Designing a minibinder against excinuclease ABC subunit B

The target is excinuclease ABC subunit B from Rhodobacterales.

Target sequence: MTLRAPLILIAAMAPTMGQAWSFSPDPICTLTHQADAAEIAITYDDSLPEYALFITLRQGEWPASASFEMTFQGGIPVTIGTTRHVISADGATLSVRDRGFGNVLDGIEFNAGLAALAGGARVTADTRDAAEAVQAFRACPADIPALS

Starting binder: MSKVKVKFPVPEEIREQEVKEAVAEYDKETGELKIGLRLINGLDFSIYIFSKEDLEKYGITPDEKTLTDPDLDIFELLDELKERVREKRKEER

Backbone model:
């Protein structure tokens, strides 16, 4: 006999922390995640075409750094790095743009966590539940006619 | 020095579009294999790290002779790892 004991409260169905990776096709393909210390966003603008990564700290500034790295763990471990990152004028946002992000997307999809590092600053995020959002992002922009 | 470093040929399609250079480094002391890719797209580089346990699972015994074997396809190995992760996810559902 199952008891309907668990929850009687009409509490809103709050998003779980396991759904922190979100995908939106509008206005451009965007993958987002709210990590503890930062917001992570990856975009694809097919009119350019170009991918971009943005990591915005909730507090403080990214230190100046000659390199930016992401490490991925818990599946197929990989470290990805670049010297082409830019830190915003207020210091809060680190960004990288490139024509291909396949390795970044693979890192997120096939692992359990990531760390983003520049100049001694370190942002971490859980990627265990990211695979569906990453797959939707890769398929975007599917042939969805905006005008028709 | 316990490390062996080998540069791999890169297929023309991958070289022209995504990867400029592929290099492996094997640490004889730990049994760890690192595969470094220098990239055209995908930020500047990727470094994969395989433990001794992972290599044994795939039947790979890294050493200088094995890493220079023309039948070794590092890119195919990486693709197989991705597929195994996808399969394990289906089994967990």
């Amino acid at each position: 006999m199952t008891l309907r004991a668990p929850l009687i409260l009409i509490a809103a169905m709050a998003p779980t922390m396991g759904q922190a990776w979100s995908f939106s096709p509008d206005p451009i393909c965007t993958l987002t995640h709210q990590a503890d210390a930062a917001e992570i966003a990856i975009t694809y603008d097919d009119s350019l075409p170009e991918y971009a990564l943005f990591i915005t700290l909730r507090q403080g500034e990214w230190p100046a750094s000659a390199s930016f790295e992401m490490t991925f763990q818990g599946g197929i471990p990989v470290t990805i790095g670049t010297t082409r990152h830019v830190i915003s004028a207020d210091g809060a946002t680190l960004s990288v743009r490139d024509r291909g992000f396949g390795n970044v997307l693979d890192g997120i999809e096939f692992n359990a966590g990531l760390a983003a590092l520049a100049g001694g600053a370190r942002v971490t995020a859980d990627t265990r539940d990211a695979a569906e959002a990453v797959q939707a992002f890769r398929a975007c922009p599917a042939d969805i006619p905006a005008l028709s | 020095m316990s490390k062996v470093k080998v540069k791999f040929p890169v297929p023309e399609e991958i070289r022209e579009q995504e990867v400029k250079e592929a290099v492996a480094e094997y640490d004889k002391e730990t049994g760890e294999l690192k595969i470094g890719l220098r990239l055209i797209n995908g930020l500047d580089f990727s470094i994969y790290i395989f433990s001794k346990e992972d290599l044994e699972k795939y039947g790979i015994t890294p050493d200088e002779k094995t890493l220079t074997d023309p039948d070794l396809d590092i890119f195919e190995l990486l693709d197989e790892l991705k597929e195994r992760v996808r399969e394990k996810r289906k089994e967990e559902r």

Every structure and every change in binding described here is predicted, not measured.

1. If L43Y and I47T were made in the starting binder, would you expect stronger or weaker binding? Result: Neither; predicted binding is comparable. Loop residue L43 rests against the target's I80, T82, V96 and V104, whereas tyrosine only grazes G81 and T83. Threonine keeps the backbone hydrogen bond to target T79. The contacts do not explain why the lost packing is tolerated. The start remains the working design.

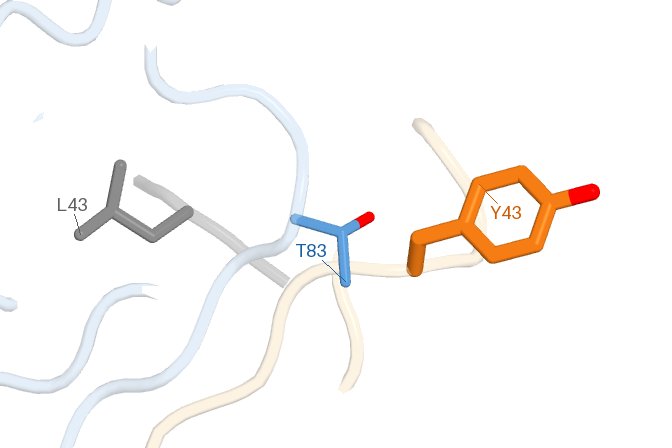
L43Y near target T83, with the old binder laid onto the new pose (old side chain gray, new orange, target blue). Dashes in these pictures mark polar contacts in a single prediction; a bond that most other predictions lack is treated as absent in the text.

2. Should G42D with L81Y be considered a gain-of-binding variant? Result: No, it is predicted to lose binding. Aspartate trades the loop glycine's backbone hydrogen bonds to target D98, G100 and N103 for a different network, while the helical Y81 settles against target I76. The loop may fit best with flexible glycine, but either mutation could be responsible.

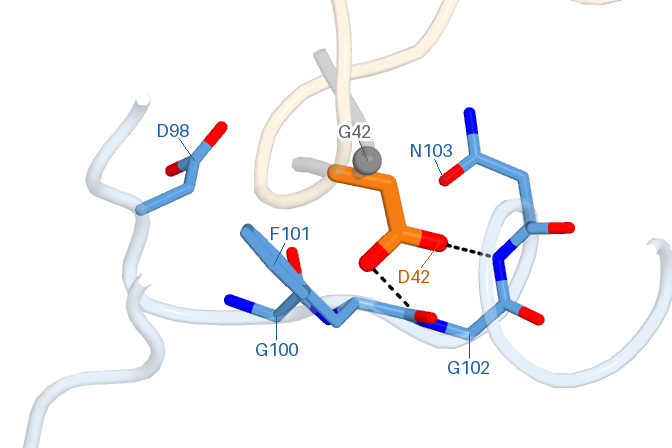
G42D beside target D98, G100, F101, G102 and N103.

3. True or false: S46F strengthens binding to the target. Result: False; predicted binding gets much weaker. S46, on the binder strand that pairs with the target, hydrogen-bonds to target N103. With phenylalanine, no reliable bound arrangement emerges, suggesting that the ring has no room.

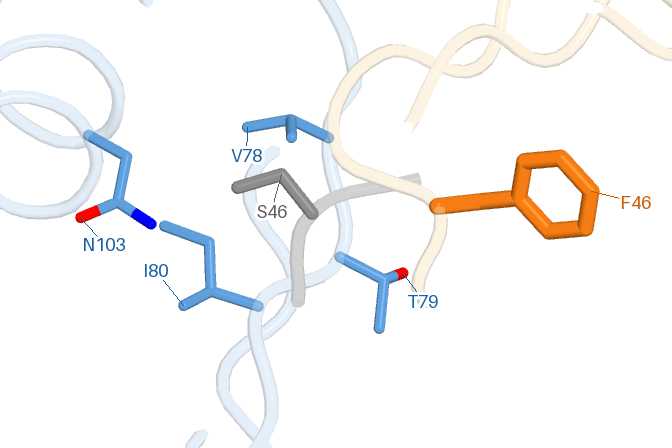
S46F laid onto the earlier design's pose, near target V78, T79, I80 and N103.

4. Would N41R give a stronger or weaker binder? Result: Stronger, by prediction. Asparagine in this loop leans on target R99, and arginine reaches G100 too. Its longer side chain probably covers more surface, despite sharing R99's positive charge. N41R joins the working design.

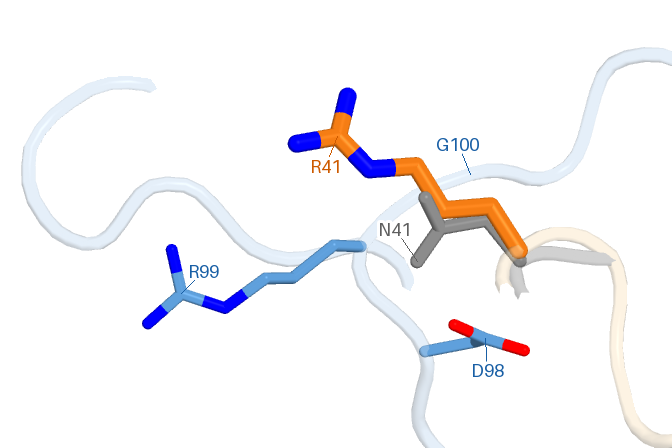
N41R beside target D98, R99 and G100.

5. Does L39S with R86F count as a gain-of-binding variant? Result: No, computed binding falls. Strand position 39 swaps a glancing contact with target N103 for one with D98, and helix position 86 stays against target F110. The binder's G42 loses backbone bonds to target D98 and G100, so a disturbed loop may be the cost.

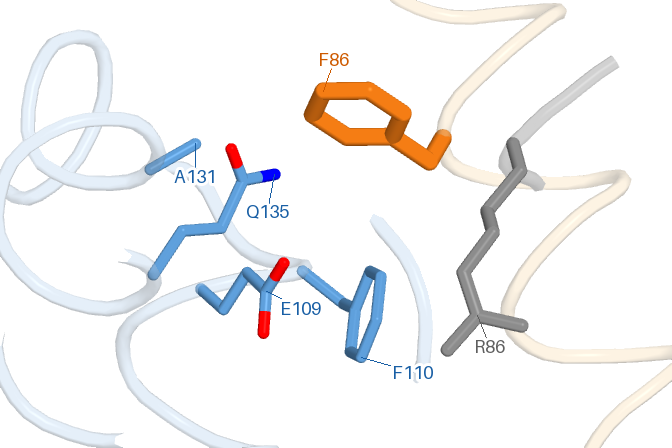
R86F among target E109, F110, A131 and Q135.

6. True or false: Y26F strengthens binding. Result: False; predicted binding is essentially unchanged. Neither ring at this strand position makes lasting contact with the target, so the hydroxyl presumably matters little.

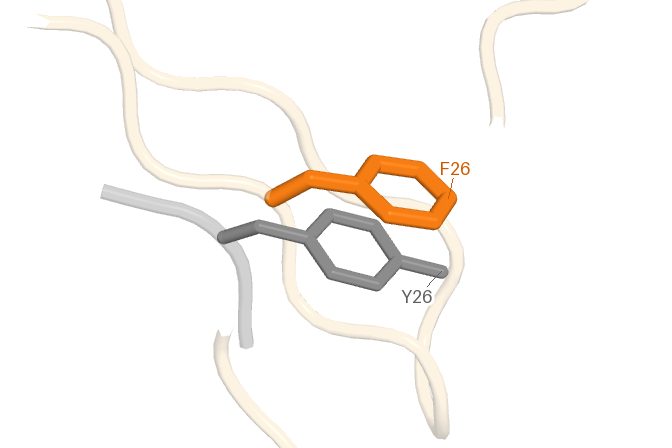
Y26F, with no target residue close enough to draw.

7. If K82T and R93H were made, would you call the binder stronger or weaker? Result: Neither; modelled binding is comparable. On the helix, threonine still meets target I76 but gives up lysine's packing on F110 and salt bridge to D106. Terminal position 93 stays clear of the target. A new backbone bond from binder I49 to target P77 may compensate, or the bridge may be worth little.

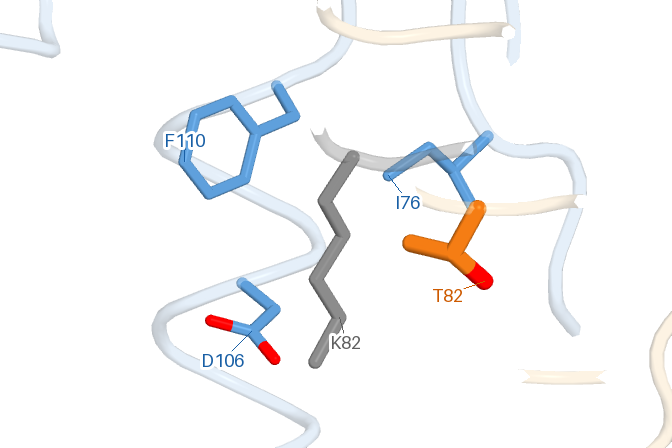
K82T beside target I76, D106 and F110.

8. Should S46A with I47M be considered a gain-of-binding variant? Result: No, the predicted effect is neutral. Alanine loses the hydrogen bond to target N103, while methionine preserves the backbone bond to target T79. Small size seems to matter more than the hydroxyl at position 46.

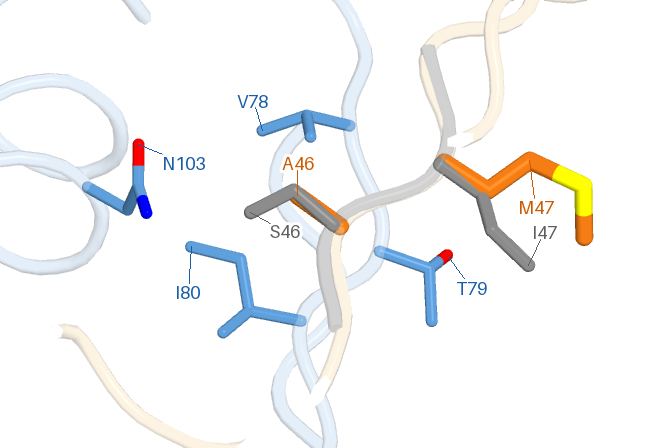
S46A and I47M near target V78, T79, I80 and N103.

9. True or false: D44Y with S46L strengthens binding. Result: False; computed binding gets much weaker. The complex can no longer be placed with confidence. Tyrosine cannot replace the loop aspartate's salt bridge to target R84, its hydrogen bond to T82 is at risk, and leucine may crowd serine's site. Either mutation could do the damage.

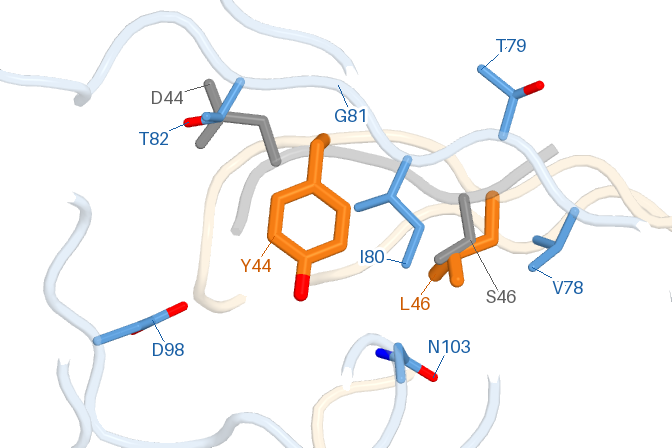
D44Y and S46L near target V78 through T82, D98 and N103.

10. Would L39Y with F50I make a stronger or weaker binder? Result: Much stronger, by prediction. Tyrosine lies against target N103, which leucine only brushed, while strand position 50 lets go of target I76. Binder R15 also gains a hydrogen bond to the backbone of target C140. A flat ring covering the asparagine is a plausible benefit, though neither mutation is tested alone. Both enter the working design.

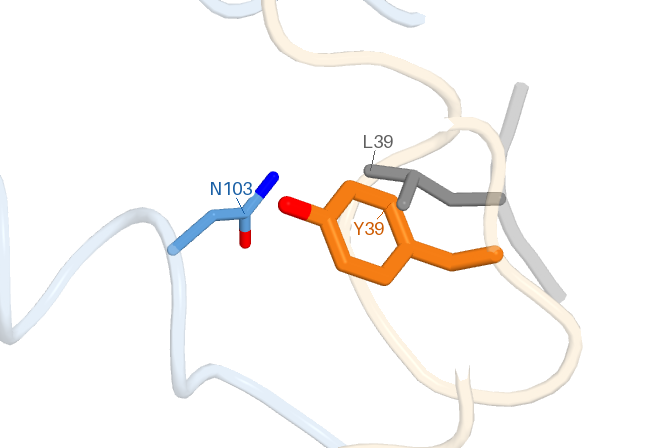
L39Y beside target N103.

11. Is Y48A with R89A a gain-of-binding variant? Result: No, it is predicted to lose binding heavily. The strand's Y48 covers the target's hydrophobic I76 and V78, and the helix's R89 hydrogen-bonds to the backbone of target E109. Alanine is too short for either job, so both losses may contribute.

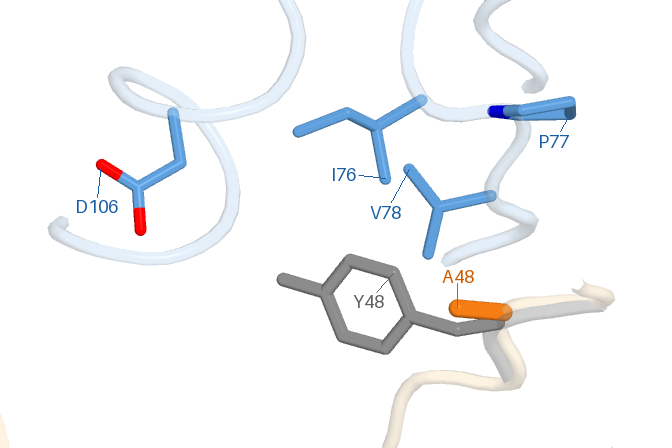
Y48A near target I76, P77, V78 and D106.

12. True or false: Y39K with F45Y strengthens binding. Result: False; modelled binding gets weaker. Lysine scarcely reaches target N103, and binder R15 loses contact with target Y44, Y51 and R138. The strand's new Y45 hydrogen-bonds to target E69, apparently without making up the difference.

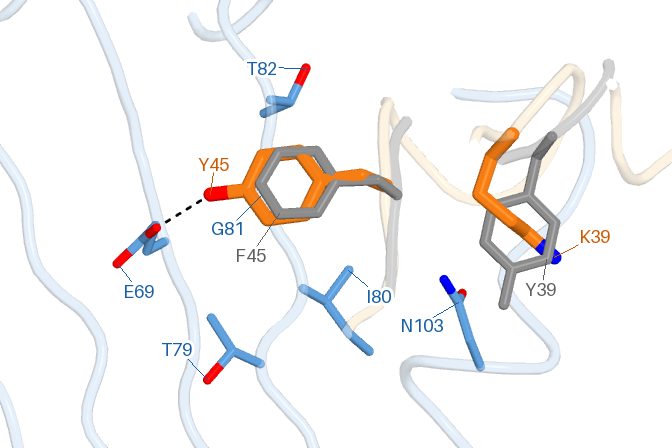
F45Y and Y39K near target E69, G81 and N103.

13. If R15Q and S46L were made, would you expect a stronger or weaker binder? Result: Much weaker, by prediction. Glutamine at helix position 15 abandons arginine's contacts with target Y44, Y51, R138 and C140. Leucine replaces serine's hydrogen bond with packing against target V78, I80 and N103. Given S46F, that extra contact may really be crowding.

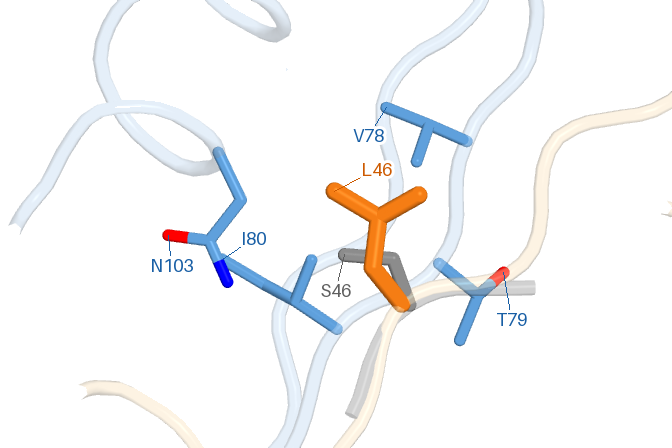
S46L beside target V78, T79, I80 and N103.

14. Should R41V with F45Y be considered a gain-of-binding variant? Result: No, computed binding drops. Valine still meets target R99, and Y45 again hydrogen-bonds to target E69, so the contacts offer no clear cause. Losing arginine's reach may hurt, or the added hydroxyl may not repay the cost of shedding water.

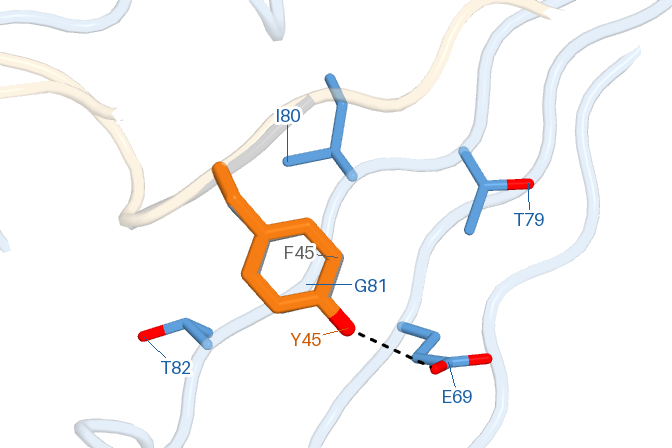
F45Y near target E69 and T79 through T82.

15. True or false: E18G with P62F strengthens binding. Result: True, predicted binding improves. Neither loop position holds a contact with the target before or after, so the effect is probably indirect. Binder L43 regains target I80, and binder I49 and Y58 hydrogen-bond to the target backbone at P77 and G75, although binder R15 loses contacts. Both mutations join the working design.

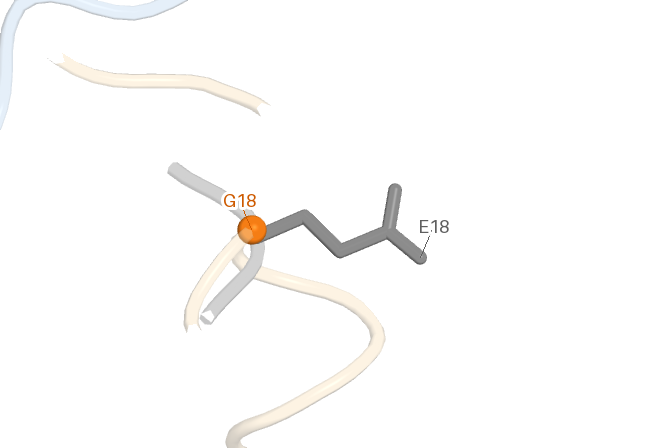
E18G, with no target residue close enough to draw.

16. Would S46E with R89H give a stronger or weaker binder? Result: Much weaker, as modelled. Glutamate still hydrogen-bonds to target N103, and histidine bonds to the target backbone at F110 instead of E109 and N111. However, binder Y39, R41 and G42 all lose contacts, suggesting that bulk at position 46 pries the neighboring segment away. Histidine may share the blame.

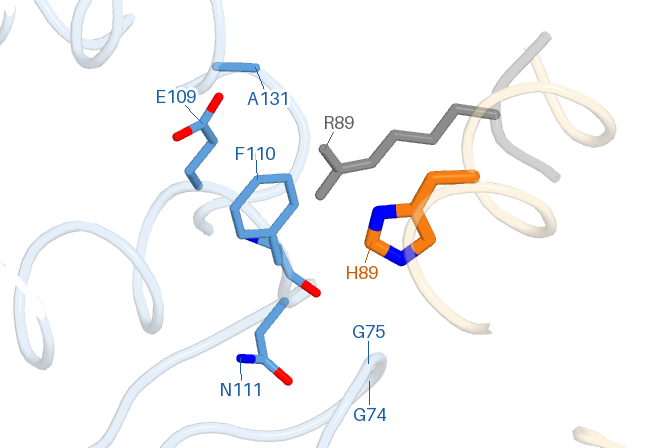
R89H near target G75, E109, F110 and N111.

17. Does I49L with K82Q qualify as a gain-of-binding variant? Result: No, the computed effect is neutral. Leucine keeps the strand's backbone bond to target P77. Glutamine retains packing on target I76 and F110 without the salt bridge to D106, which again looks dispensable.

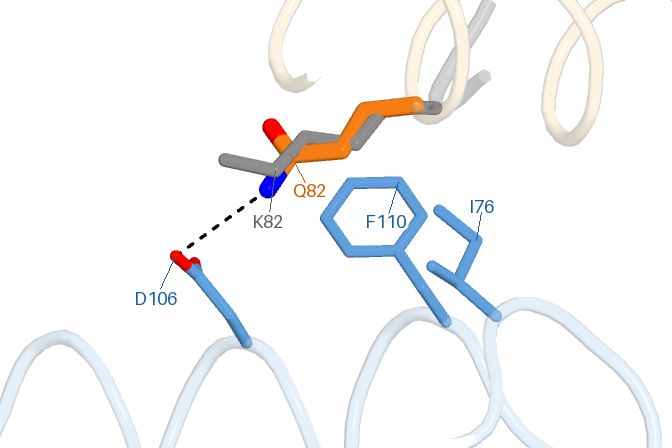
K82Q beside target I76, D106 and F110.

18. True or false: L43I with L81F strengthens binding. Result: False; predicted binding gets weaker. Isoleucine occupies the same hydrophobic target patch as leucine, and position 81 stays on target I76, but binder Y58 loses its hydrogen bond to target G75. Both variants with a ring at 81 fare worse, hinting at excess bulk, though isoleucine's branching could also matter.

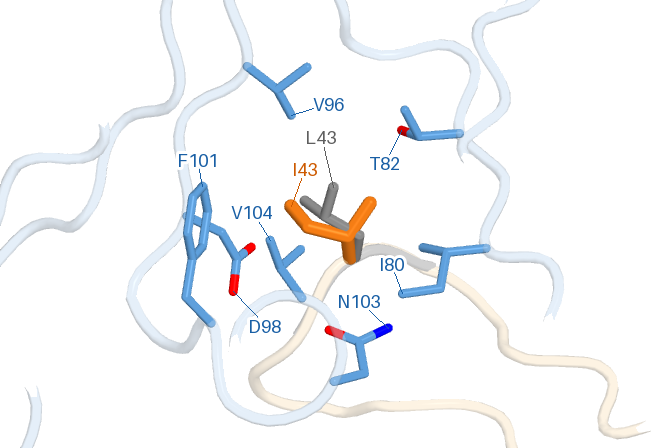
L43I among target I80, T82, V96, F101 and V104.

The best design overall is variant 15, which carries E18G, L39Y, N41R, F50I and P62F. It is predicted to bind far better than the start, with a confidently modelled interface.

Final sequence: MSKVKVKFPVPEEIREQGVKEAVAEYDKETGELKIGLRYIRGLDFSIYIISKEDLEKYGITFDEKTLTDPDLDIFELLDELKERVREKRKEER

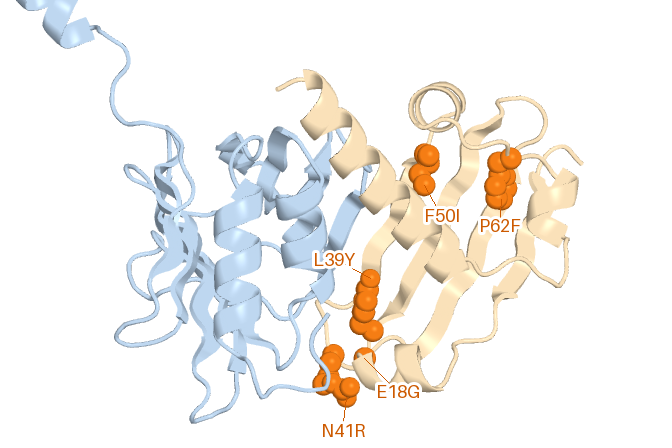
The final complex, with the target pale blue, the binder pale orange and side chains that differ from the start as orange spheres.

What, then, does this target want? The predictions favor a binder strand, positions 45 to 49, whose backbone pairs with target G81, T79 and P77. Side chains at 47 and 49 have some freedom, but 46 should stay small, as serine or alanine. Just before that strand, they favor tyrosine at 39 against target N103, arginine at 41 along target R99, glycine at 42, leucine at 43 in the hydrophobic patch, and aspartate at 44 facing target R84.

Around the target's I76 and F110, the favored design offers nonpolar surface from Y48, L81, V85 and the long side chains at 82 and 86, while its R89 reaches the target backbone. The charge at 82 appears optional. Above all, the predictions argue against bulk at 46. Less certainly, since these mutations come paired with others, they discourage rings at 81, tyrosine at 45, and replacing Y39, Y48 or R89.